User: What chemical problem does this site on lactoylglutathione lyase pose for a helical minibinder of 82 residues?

Target: MTRPAGTESFALNQTMLRIRDPKPSLAFYQDVLGMTLLQKLDFEEMRFSLYFLAYLAEGESIPDDPAERAHFIFDRETTLELTHNWGTESDPDFKGYHDGNADPRGFGHIGISVADVGEACARFESLGVSFKKRPQDGKMKDIAFITDPDGYWIEILSAAGMKDSLPPR

Starting binder: MKKLTRAEAIALFEYLAEKVAEAYEAGGTDGFSDEEKEEIDRQLEEAKAALYRLAKENPGDPDLAEKYLKPLVLIRVWRALR

Here is the predicted structure of the unmutated complex.
């Protein structure tokens, strides 16, 4: 093992995104991107909900035992944590959460690896997904950027395609 | 050493959820004394342990499954605010 001493057990467990409305967001991450909802937790006193999603390996199932489920959620790489502050879905004064690709610049996107970018994007087109950049629209033909219901960017890439995307000299 | 009953563990958890919510609404724990902060630290660990034990003793109980996972998050929220 080549990690610094004391970091041997570290894992990138989660990325958290705040969402305006869980209905379209859960549909997008589950039905479009194929993630599985592992756990919903409601915190009535603080008026928010958490949704933990992940890609499950073939044959994996969510444990029924609560302690095993906690380890299943918090010991893995990688979960997406969606945070819904109650009321943002119906507040006419809510202006949405900031996309860090606009000024002031900040957190850019998450990346989803796929086997074939063209095939994935054809599927996304057929499902009505919003694109920031299609593979054929730019110099980087081997990636795409789609947006989720809150406008967060998601890079769609493949390892094989990244190797082939070097520009000609 | 006396173990919390189910009703006692749930009541402790609900009390702590209110305390963490007070800190959350305030954006920090400045409204709590150092003694209160230390006591809440101990009580959160006690609630976690009690709800974990009850969940192990009652497998498949969906109410306890949710109540076990919530203290884990409450501890995270409290520590971030402290």

Model: The site mixes oily and charged surface. The target's Leu41, Phe43 and Leu50 lie on strands near Glu44 and Glu45, while its helical Pro66 and Ala67 follow Asp64 and Asp65. A binder has to cover hydrophobic groups without stranding acids away from water. All structures and outcomes here are computed predictions rather than measurements.

User: Take the start as the reference, meaning the best design so far. Suppose Pro71→Ile and Val73→Ile enter binder helix 3. Pro71 has no stable contact, and Val73 rests on target Phe43 and Leu50. What happens to binding?

Model: It is predicted to improve greatly, and both mutations enter the reference. Ile73 keeps those partners and adds target Phe74, while Ile71 stays off the target. Removing proline may steady the helix by restoring a backbone hydrogen bond, though the two effects are not separated.

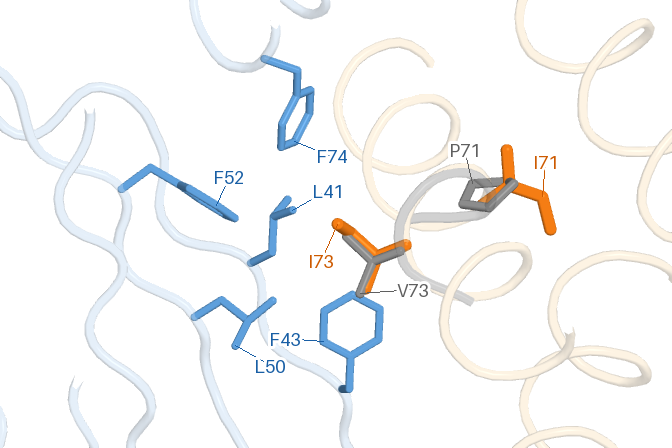
Val73→Ile and Pro71→Ile, with old side chains gray, new ones orange, and target residues including Phe43, Leu50 and Phe74 blue. Each close-up shows one of several predicted models, with close polar atoms joined by dashes; the text follows the consensus of the predictions, so the two can differ.

User: Is the target predicted to be bound less tightly after Lys70→Ala and Arg76→His in helix 3? Lys70 lies against target Leu41 and Phe43, hydrogen-bonds to the Asp42 backbone and forms a salt bridge with Glu44. Arg76 grazes target Phe74.

Model: Yes, less tightly in the prediction. Ala70 retains only Phe43, His76 has no lasting partner, and binder Ile73 loses target Leu50. Losing lysine's combination of hydrocarbon stem and charged tip is the likely cost.

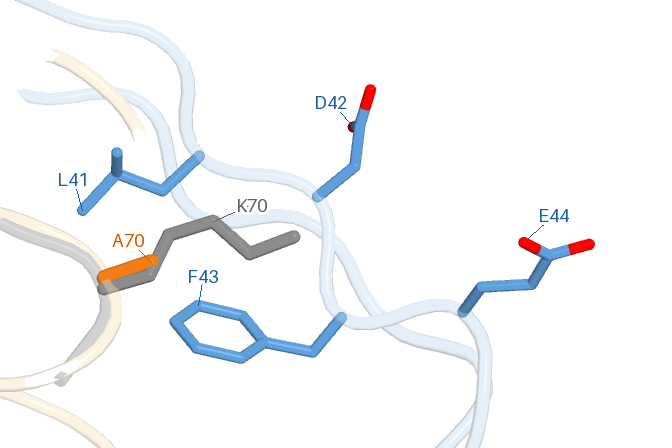
Lys70→Ala beside target Leu41, Asp42, Phe43 and Glu44.

User: Does combining Ala21→Lys, Leu74→Ala and Arg76→Glu enhance modelled binding? Ala21, in helix 1, touches target Glu45. In helix 3, Leu74 meets target Phe43 and Arg76 skims target Phe74.

Model: No, predicted binding falls sharply. Lys21 contacts target Glu45 and Met46 without forming a salt bridge, and neither Ala74 nor Glu76 holds a contact, although binder Ile73 gains target Phe52. Crowding at position 21 and uncovering Phe43 may both contribute.

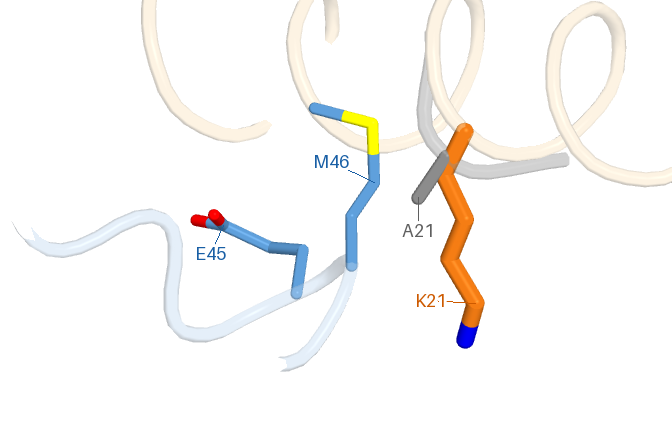
Ala21→Lys beside target Glu45 and Met46.

User: Suppose the binder takes Tyr52→Arg and Arg79→Lys. Tyr52, in helix 2, covers target Pro66 and Ala67, while Arg79, in helix 3, has no regular partner. What happens?

Model: Binding is expected to improve, and both mutations join the reference. Arg52 touches Ala67, and Lys79 remains free. Binder Tyr68 gains Ala67, while other contacts lapse, including binder Lys56's salt bridge to target Asp65. Positive charge may suit this acidic neighbourhood, but the contacts do not clearly explain the gain.

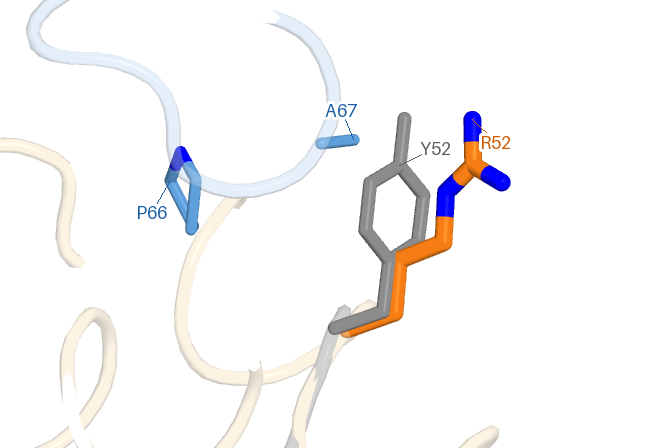
Tyr52→Arg beside target Pro66 and Ala67.

User: Is the target expected to be held less tightly after Tyr24→Phe, Ala65→Val and Lys70→Met? Tyr24, in helix 1, meets target Met46 and Phe48. In helix 3, Ala65 touches target Pro66, and Lys70 spans target Leu41 through Glu44.

Model: Yes, the modelled hold is weaker. Phe24 keeps its partners, and Val65 shifts to target Arg69. Met70 preserves the packing on Leu41 and Phe43 but loses the hydrogen bond and salt bridge, suggesting that hydrophobic length alone cannot replace lysine.

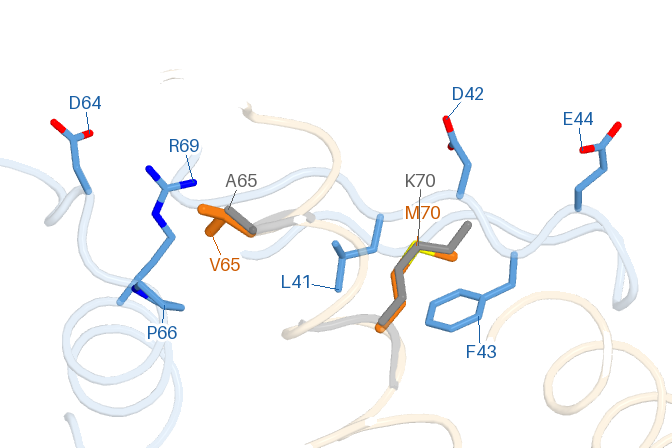
Lys70→Met and Ala65→Val with target Phe43, Glu44, Pro66 and Arg69.

User: Is the design with Ala21→Leu and Glu66→Ile expected to bind better? Ala21 sits against target Glu45, and Glu66, in helix 3, brushes target Lys40 and Leu41.

Model: No, it is predicted to bind far worse. Leu21 reaches target Glu45 and Met46, and Ile66 settles on Leu41, but binder Tyr24 loses target Phe48. Extra bulk at position 21 may push helix 1 out of place.

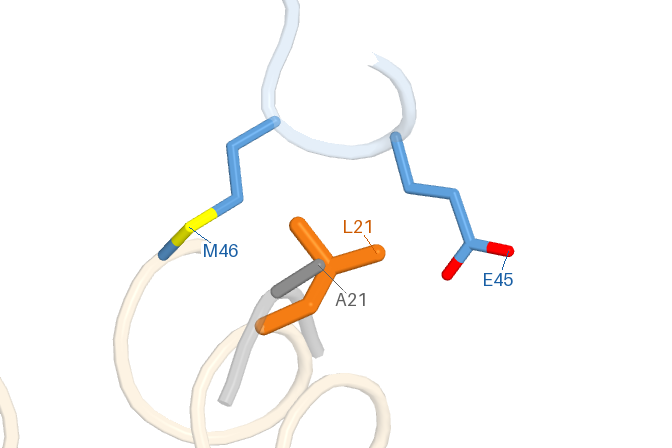
Ala21→Leu beside target Glu45 and Met46.

User: What happens with Thr29→Ser, Ala65→Gly and Leu69→Ala? Thr29 lies in a loop without a stable contact, Ala65 meets target Pro66, and Leu69, in helix 3, nestles among target Gln39, Leu41 and Ala70.

Model: Computed binding weakens greatly. Ser29 stays free, Gly65 scarcely reaches Pro66, and Ala69 keeps only Leu41. Shortening leucine probably leaves a gap between the target's strand and helix, and glycine may also loosen the binder's helix.

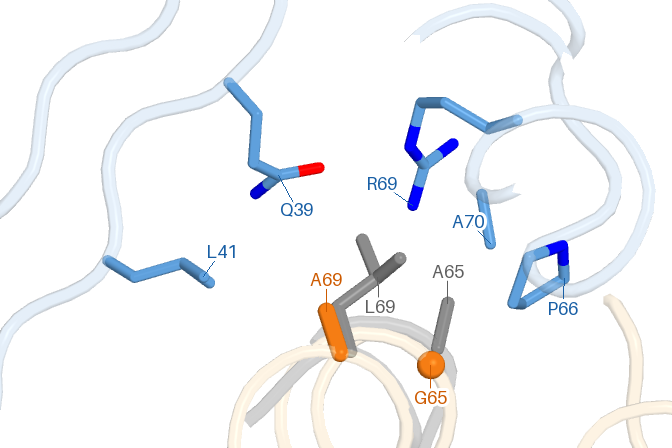
Leu69→Ala and Ala65→Gly with target Gln39, Leu41, Pro66 and Ala70.

User: Will computed binding loosen after Ala65→Gln and Leu74→Phe? The old residues touch target Pro66 and Phe43, respectively.

Model: Yes, it is expected to loosen. Gln65 keeps Pro66, and the new phenylalanine meets target Phe43 and Met46. Binder Arg76 gains a hydrogen bond to target Gln14, but binder Ala55 and Lys70 lose target Pro66 and Leu41, respectively. The larger side chains may disturb their neighbours' fit.

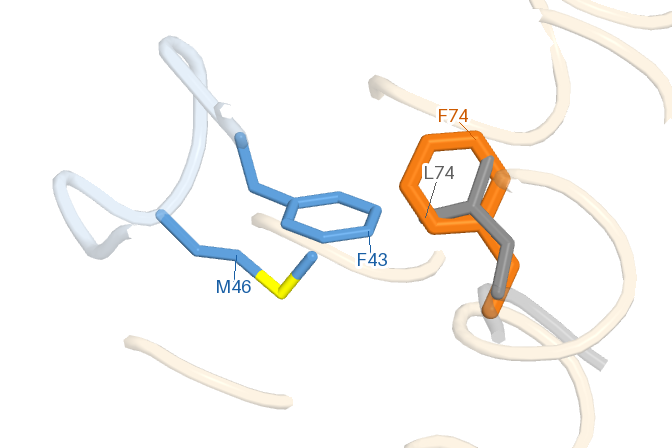
Leu74→Phe beside target Phe43 and Met46.

User: Do Val20→Phe, Ala65→Phe and Tyr68→Trp enhance modelled binding? Val20, in helix 1, touches target Met46. Ala65 meets target Pro66, and Tyr68, also in helix 3, covers target Pro66 and Ala67.

Model: No, they greatly reduce predicted binding. Phe20 keeps Met46, Phe65 adds target Arg69, and Trp68 trades Pro66 for target Ala70. The bulky rings all find partners, but together may keep the helices from seating well.

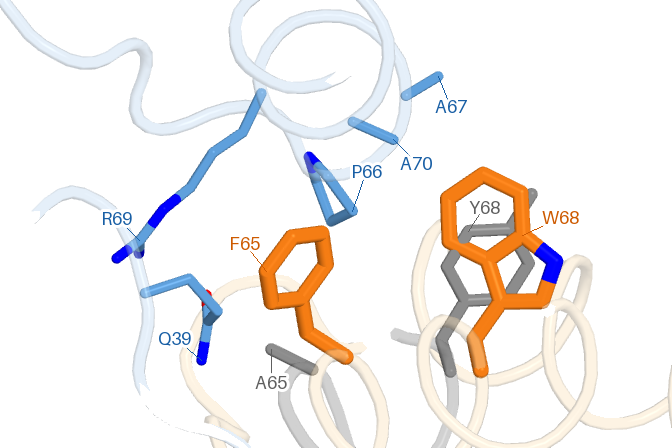
Ala65→Phe and Tyr68→Trp with target Pro66, Ala67, Arg69 and Ala70.

User: Suppose Leu69→Val, Lys70→Leu and Arg76→Ser come together. Leu69 contacts target Gln39, Leu41 and Ala70, Lys70 engages target Leu41 through Glu44, and Arg76 grazes target Phe74. What follows?

Model: Predicted binding is much weaker. The binder cannot be placed reliably, so its new contacts are unknown. Valine is shorter than leucine and less suited to helices, while leucine lacks lysine's charge, so adjacent anchors may fail together.

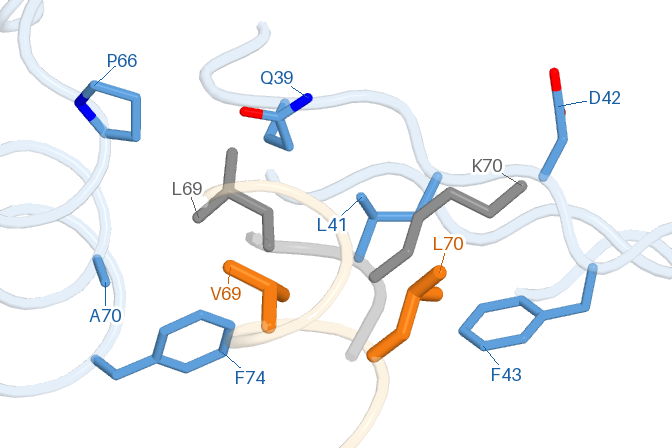
Leu69→Val and Lys70→Leu with target Gln39, Leu41, Phe43 and Ala70.

User: Is the target expected to be bound less tightly after Ala21→Asn and Leu69→Tyr? Ala21 adjoins target Glu45, and Leu69 sits among target Gln39, Leu41 and Ala70.

Model: Yes, far less tightly by prediction, and no dependable arrangement of the complex emerges. Tyrosine may be too large for leucine's space, though asparagine could also be responsible.

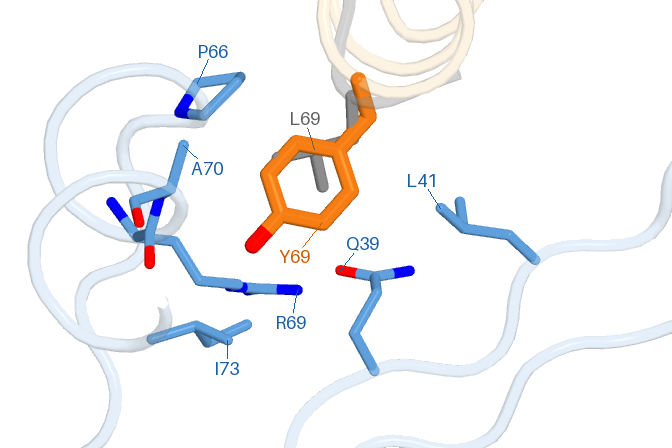
Leu69→Tyr with target Gln39, Leu41, Pro66 and Ala70.

User: Does a design with Glu25→Asn, Lys70→Asn and Leu74→Ser strengthen predicted binding? Glu25, in helix 1, lacks a regular partner, Lys70 runs along target Leu41 through Glu44, and Leu74 leans on target Phe43.

Model: No, modelled binding declines. Asn25 skims target Glu45, and Ser74 hardly reaches Phe43. Asn70 keeps Phe43 and the hydrogen bond to target Asp42, but loses Leu41 and the salt bridge. That hydrogen bond seems insufficient when charge and hydrophobic cover are lost.

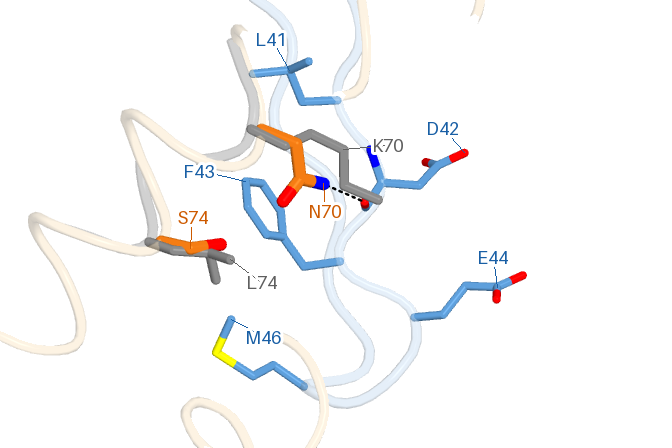
Lys70→Asn and Leu74→Ser with target Asp42, Phe43 and Glu44.

User: What would Arg52→Glu, Glu66→Lys and Lys70→Tyr do? Arg52 touches target Ala67, Glu66 brushes target Lys40 and Leu41, and Lys70 bonds to target Asp42 and Glu44 while covering Leu41 and Phe43.

Model: Binding is expected to weaken severely, with the placement too uncertain to read contacts. Plausibly, Glu52 is repelled by target Asp65, and tyrosine cannot supply the charge that pairs with Glu44.

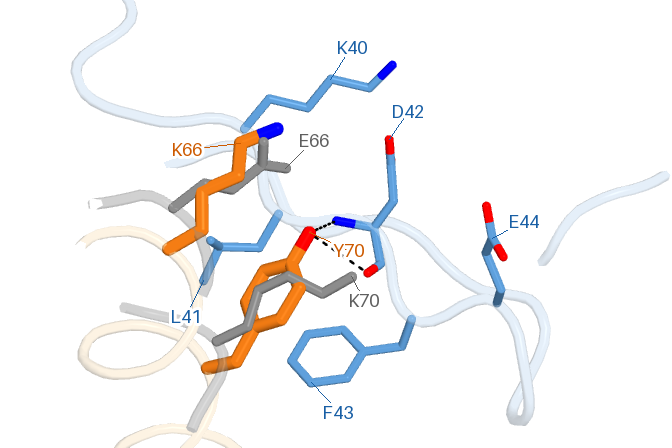
Lys70→Tyr and Glu66→Lys with target Lys40, Leu41, Phe43 and Glu44.

User: Will the modelled hold slacken after Ala21→Ile and Lys70→Ala? Ala21 meets target Glu45, just beyond the stretch from Leu41 to Glu44 that Lys70 engages.

Model: Yes, drastically in the prediction, which offers no trustworthy geometry. The earlier design containing Lys70→Ala suffers less, hinting that a branched residue at position 21 adds harm, although the designs also differ elsewhere.

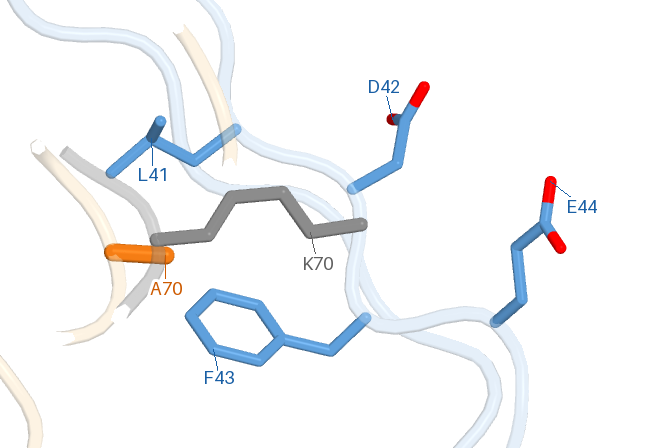
Lys70→Ala with target Leu41, Asp42, Phe43 and Glu44.

User: Do Glu14→Asp, Ala21→Gly and Ala65→Arg enhance computed binding? Glu14, in helix 1, has no stable contact, while Ala21 and Ala65 touch target Glu45 and Pro66, respectively.

Model: No, predicted binding is essentially unaltered, so the reference stays. Asp14 is free, and Gly21 grazes target Glu45 and Met46. Arg65 keeps Pro66 and makes a salt bridge and backbone hydrogen bond with target Asp64, but lies against the positive target Arg69. That repulsion and thinner packing from helix 1 may offset the gains.

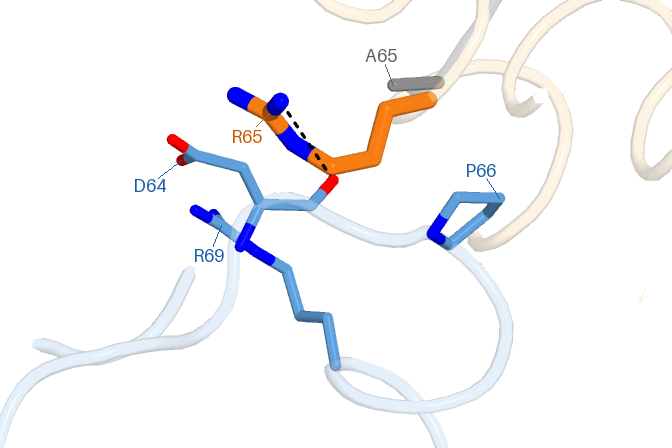
Ala65→Arg beside target Asp64, Pro66 and Arg69.

User: Suppose Ala17→Ser, Val20→Ile and Glu66→Gln are introduced. In helix 1, Ala17 touches target Glu45 and Val20 touches target Met46. Glu66 skims target Lys40 and Leu41. What happens?

Model: Little change is predicted, and the reference stands. Ser17 keeps Glu45, Ile20 only brushes Met46, and Gln66 stays at the fringe of the same partners. These modest substitutions probably preserve the overall fit.

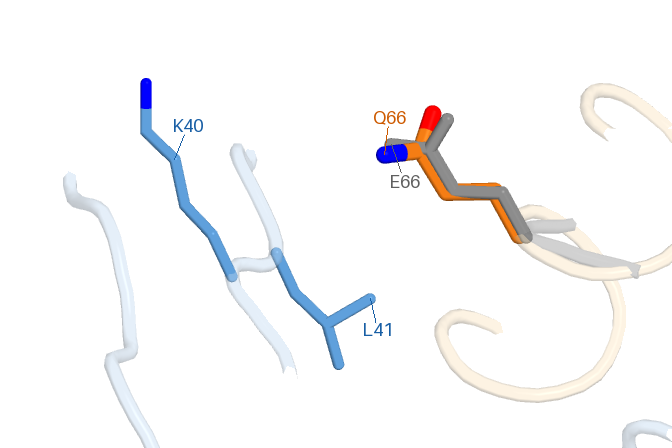
Glu66→Gln beside target Lys40 and Leu41.

User: Is the target predicted to be bound less tightly after Ala55→Tyr, Ile73→Val and Arg76→Ser? Ala55, in helix 2, touches target Pro66, Ile73 rests on target Phe43 and Leu50, and Arg76 grazes target Phe74.

Model: No, more tightly according to the prediction, and all three enter the reference. Tyr55 lies over target Asp65 and Pro66 and hydrogen-bonds to the Asp64 backbone. Val73 keeps both partners, Ser76 has none, and binder Leu69 gains Pro66. Tyrosine's reach is a plausible cause, though no design isolates it.

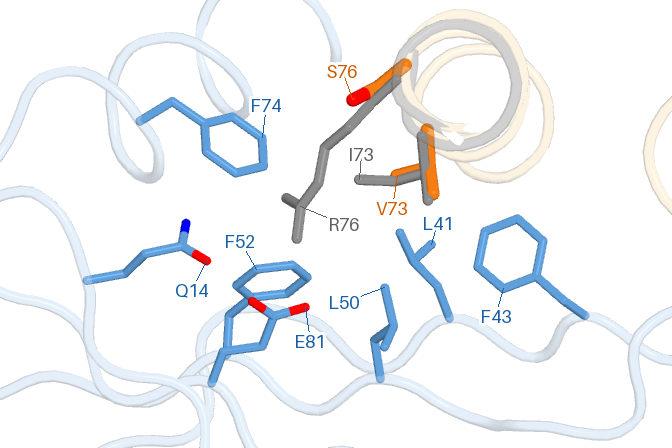
Ile73→Val and Arg76→Ser with target Gln14, Phe43, Leu50, Phe74 and Glu81.

User: Which design is best overall?

Model: That one, with a confidently modelled interface and far better predicted binding than the start. It carries Tyr52→Arg, Ala55→Tyr, Pro71→Ile, Arg76→Ser and Arg79→Lys, and its Arg52 forms a salt bridge with target Asp65. Position 73 is valine again, which suggests, without proving, that removing proline drives the early gain.

Final binder: MKKLTRAEAIALFEYLAEKVAEAYEAGGTDGFSDEEKEEIDRQLEEAKAALRRLYKENPGDPDLAEKYLKILVLISVWKALR

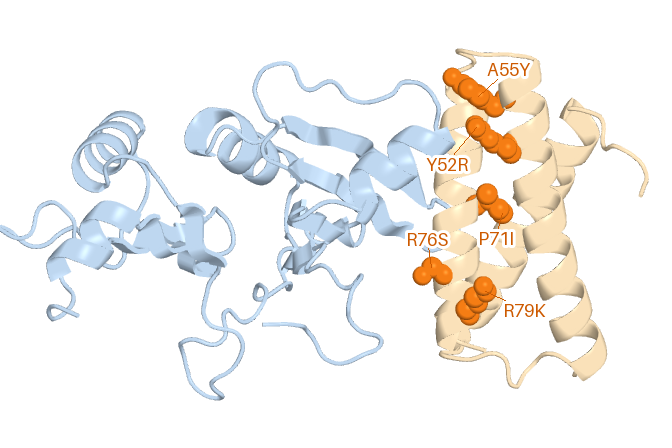
The whole final complex, with the target pale blue, the binder pale orange and side chains that differ from the start as orange spheres.

User: What does this target want from a binder?

Model: The predictions favor a proline-free helix 3 carrying the core of the interface. Binder Leu69 fits between target Leu41 and Ala70, and binder Lys70 supplies packing, a backbone hydrogen bond and a charge for target Glu44. Aliphatic residues at binder positions 73 and 74 cover target Phe43.

Around target Asp65, Pro66 and Ala67, they favor arginine at binder position 52 and tyrosines at 55 and 68. Helix 1 does best with a small residue at 21 facing target Glu45, and hydrophobic surfaces at 20 and 24 against target Met46.

Because the mutations come in groups, individual preferences remain inferences. The predictions argue against replacing Lys70, resizing Leu69 or Leu74, enlarging Ala21, putting an acid at 52, or loading positions 20, 65 and 68 with larger aromatic side chains together.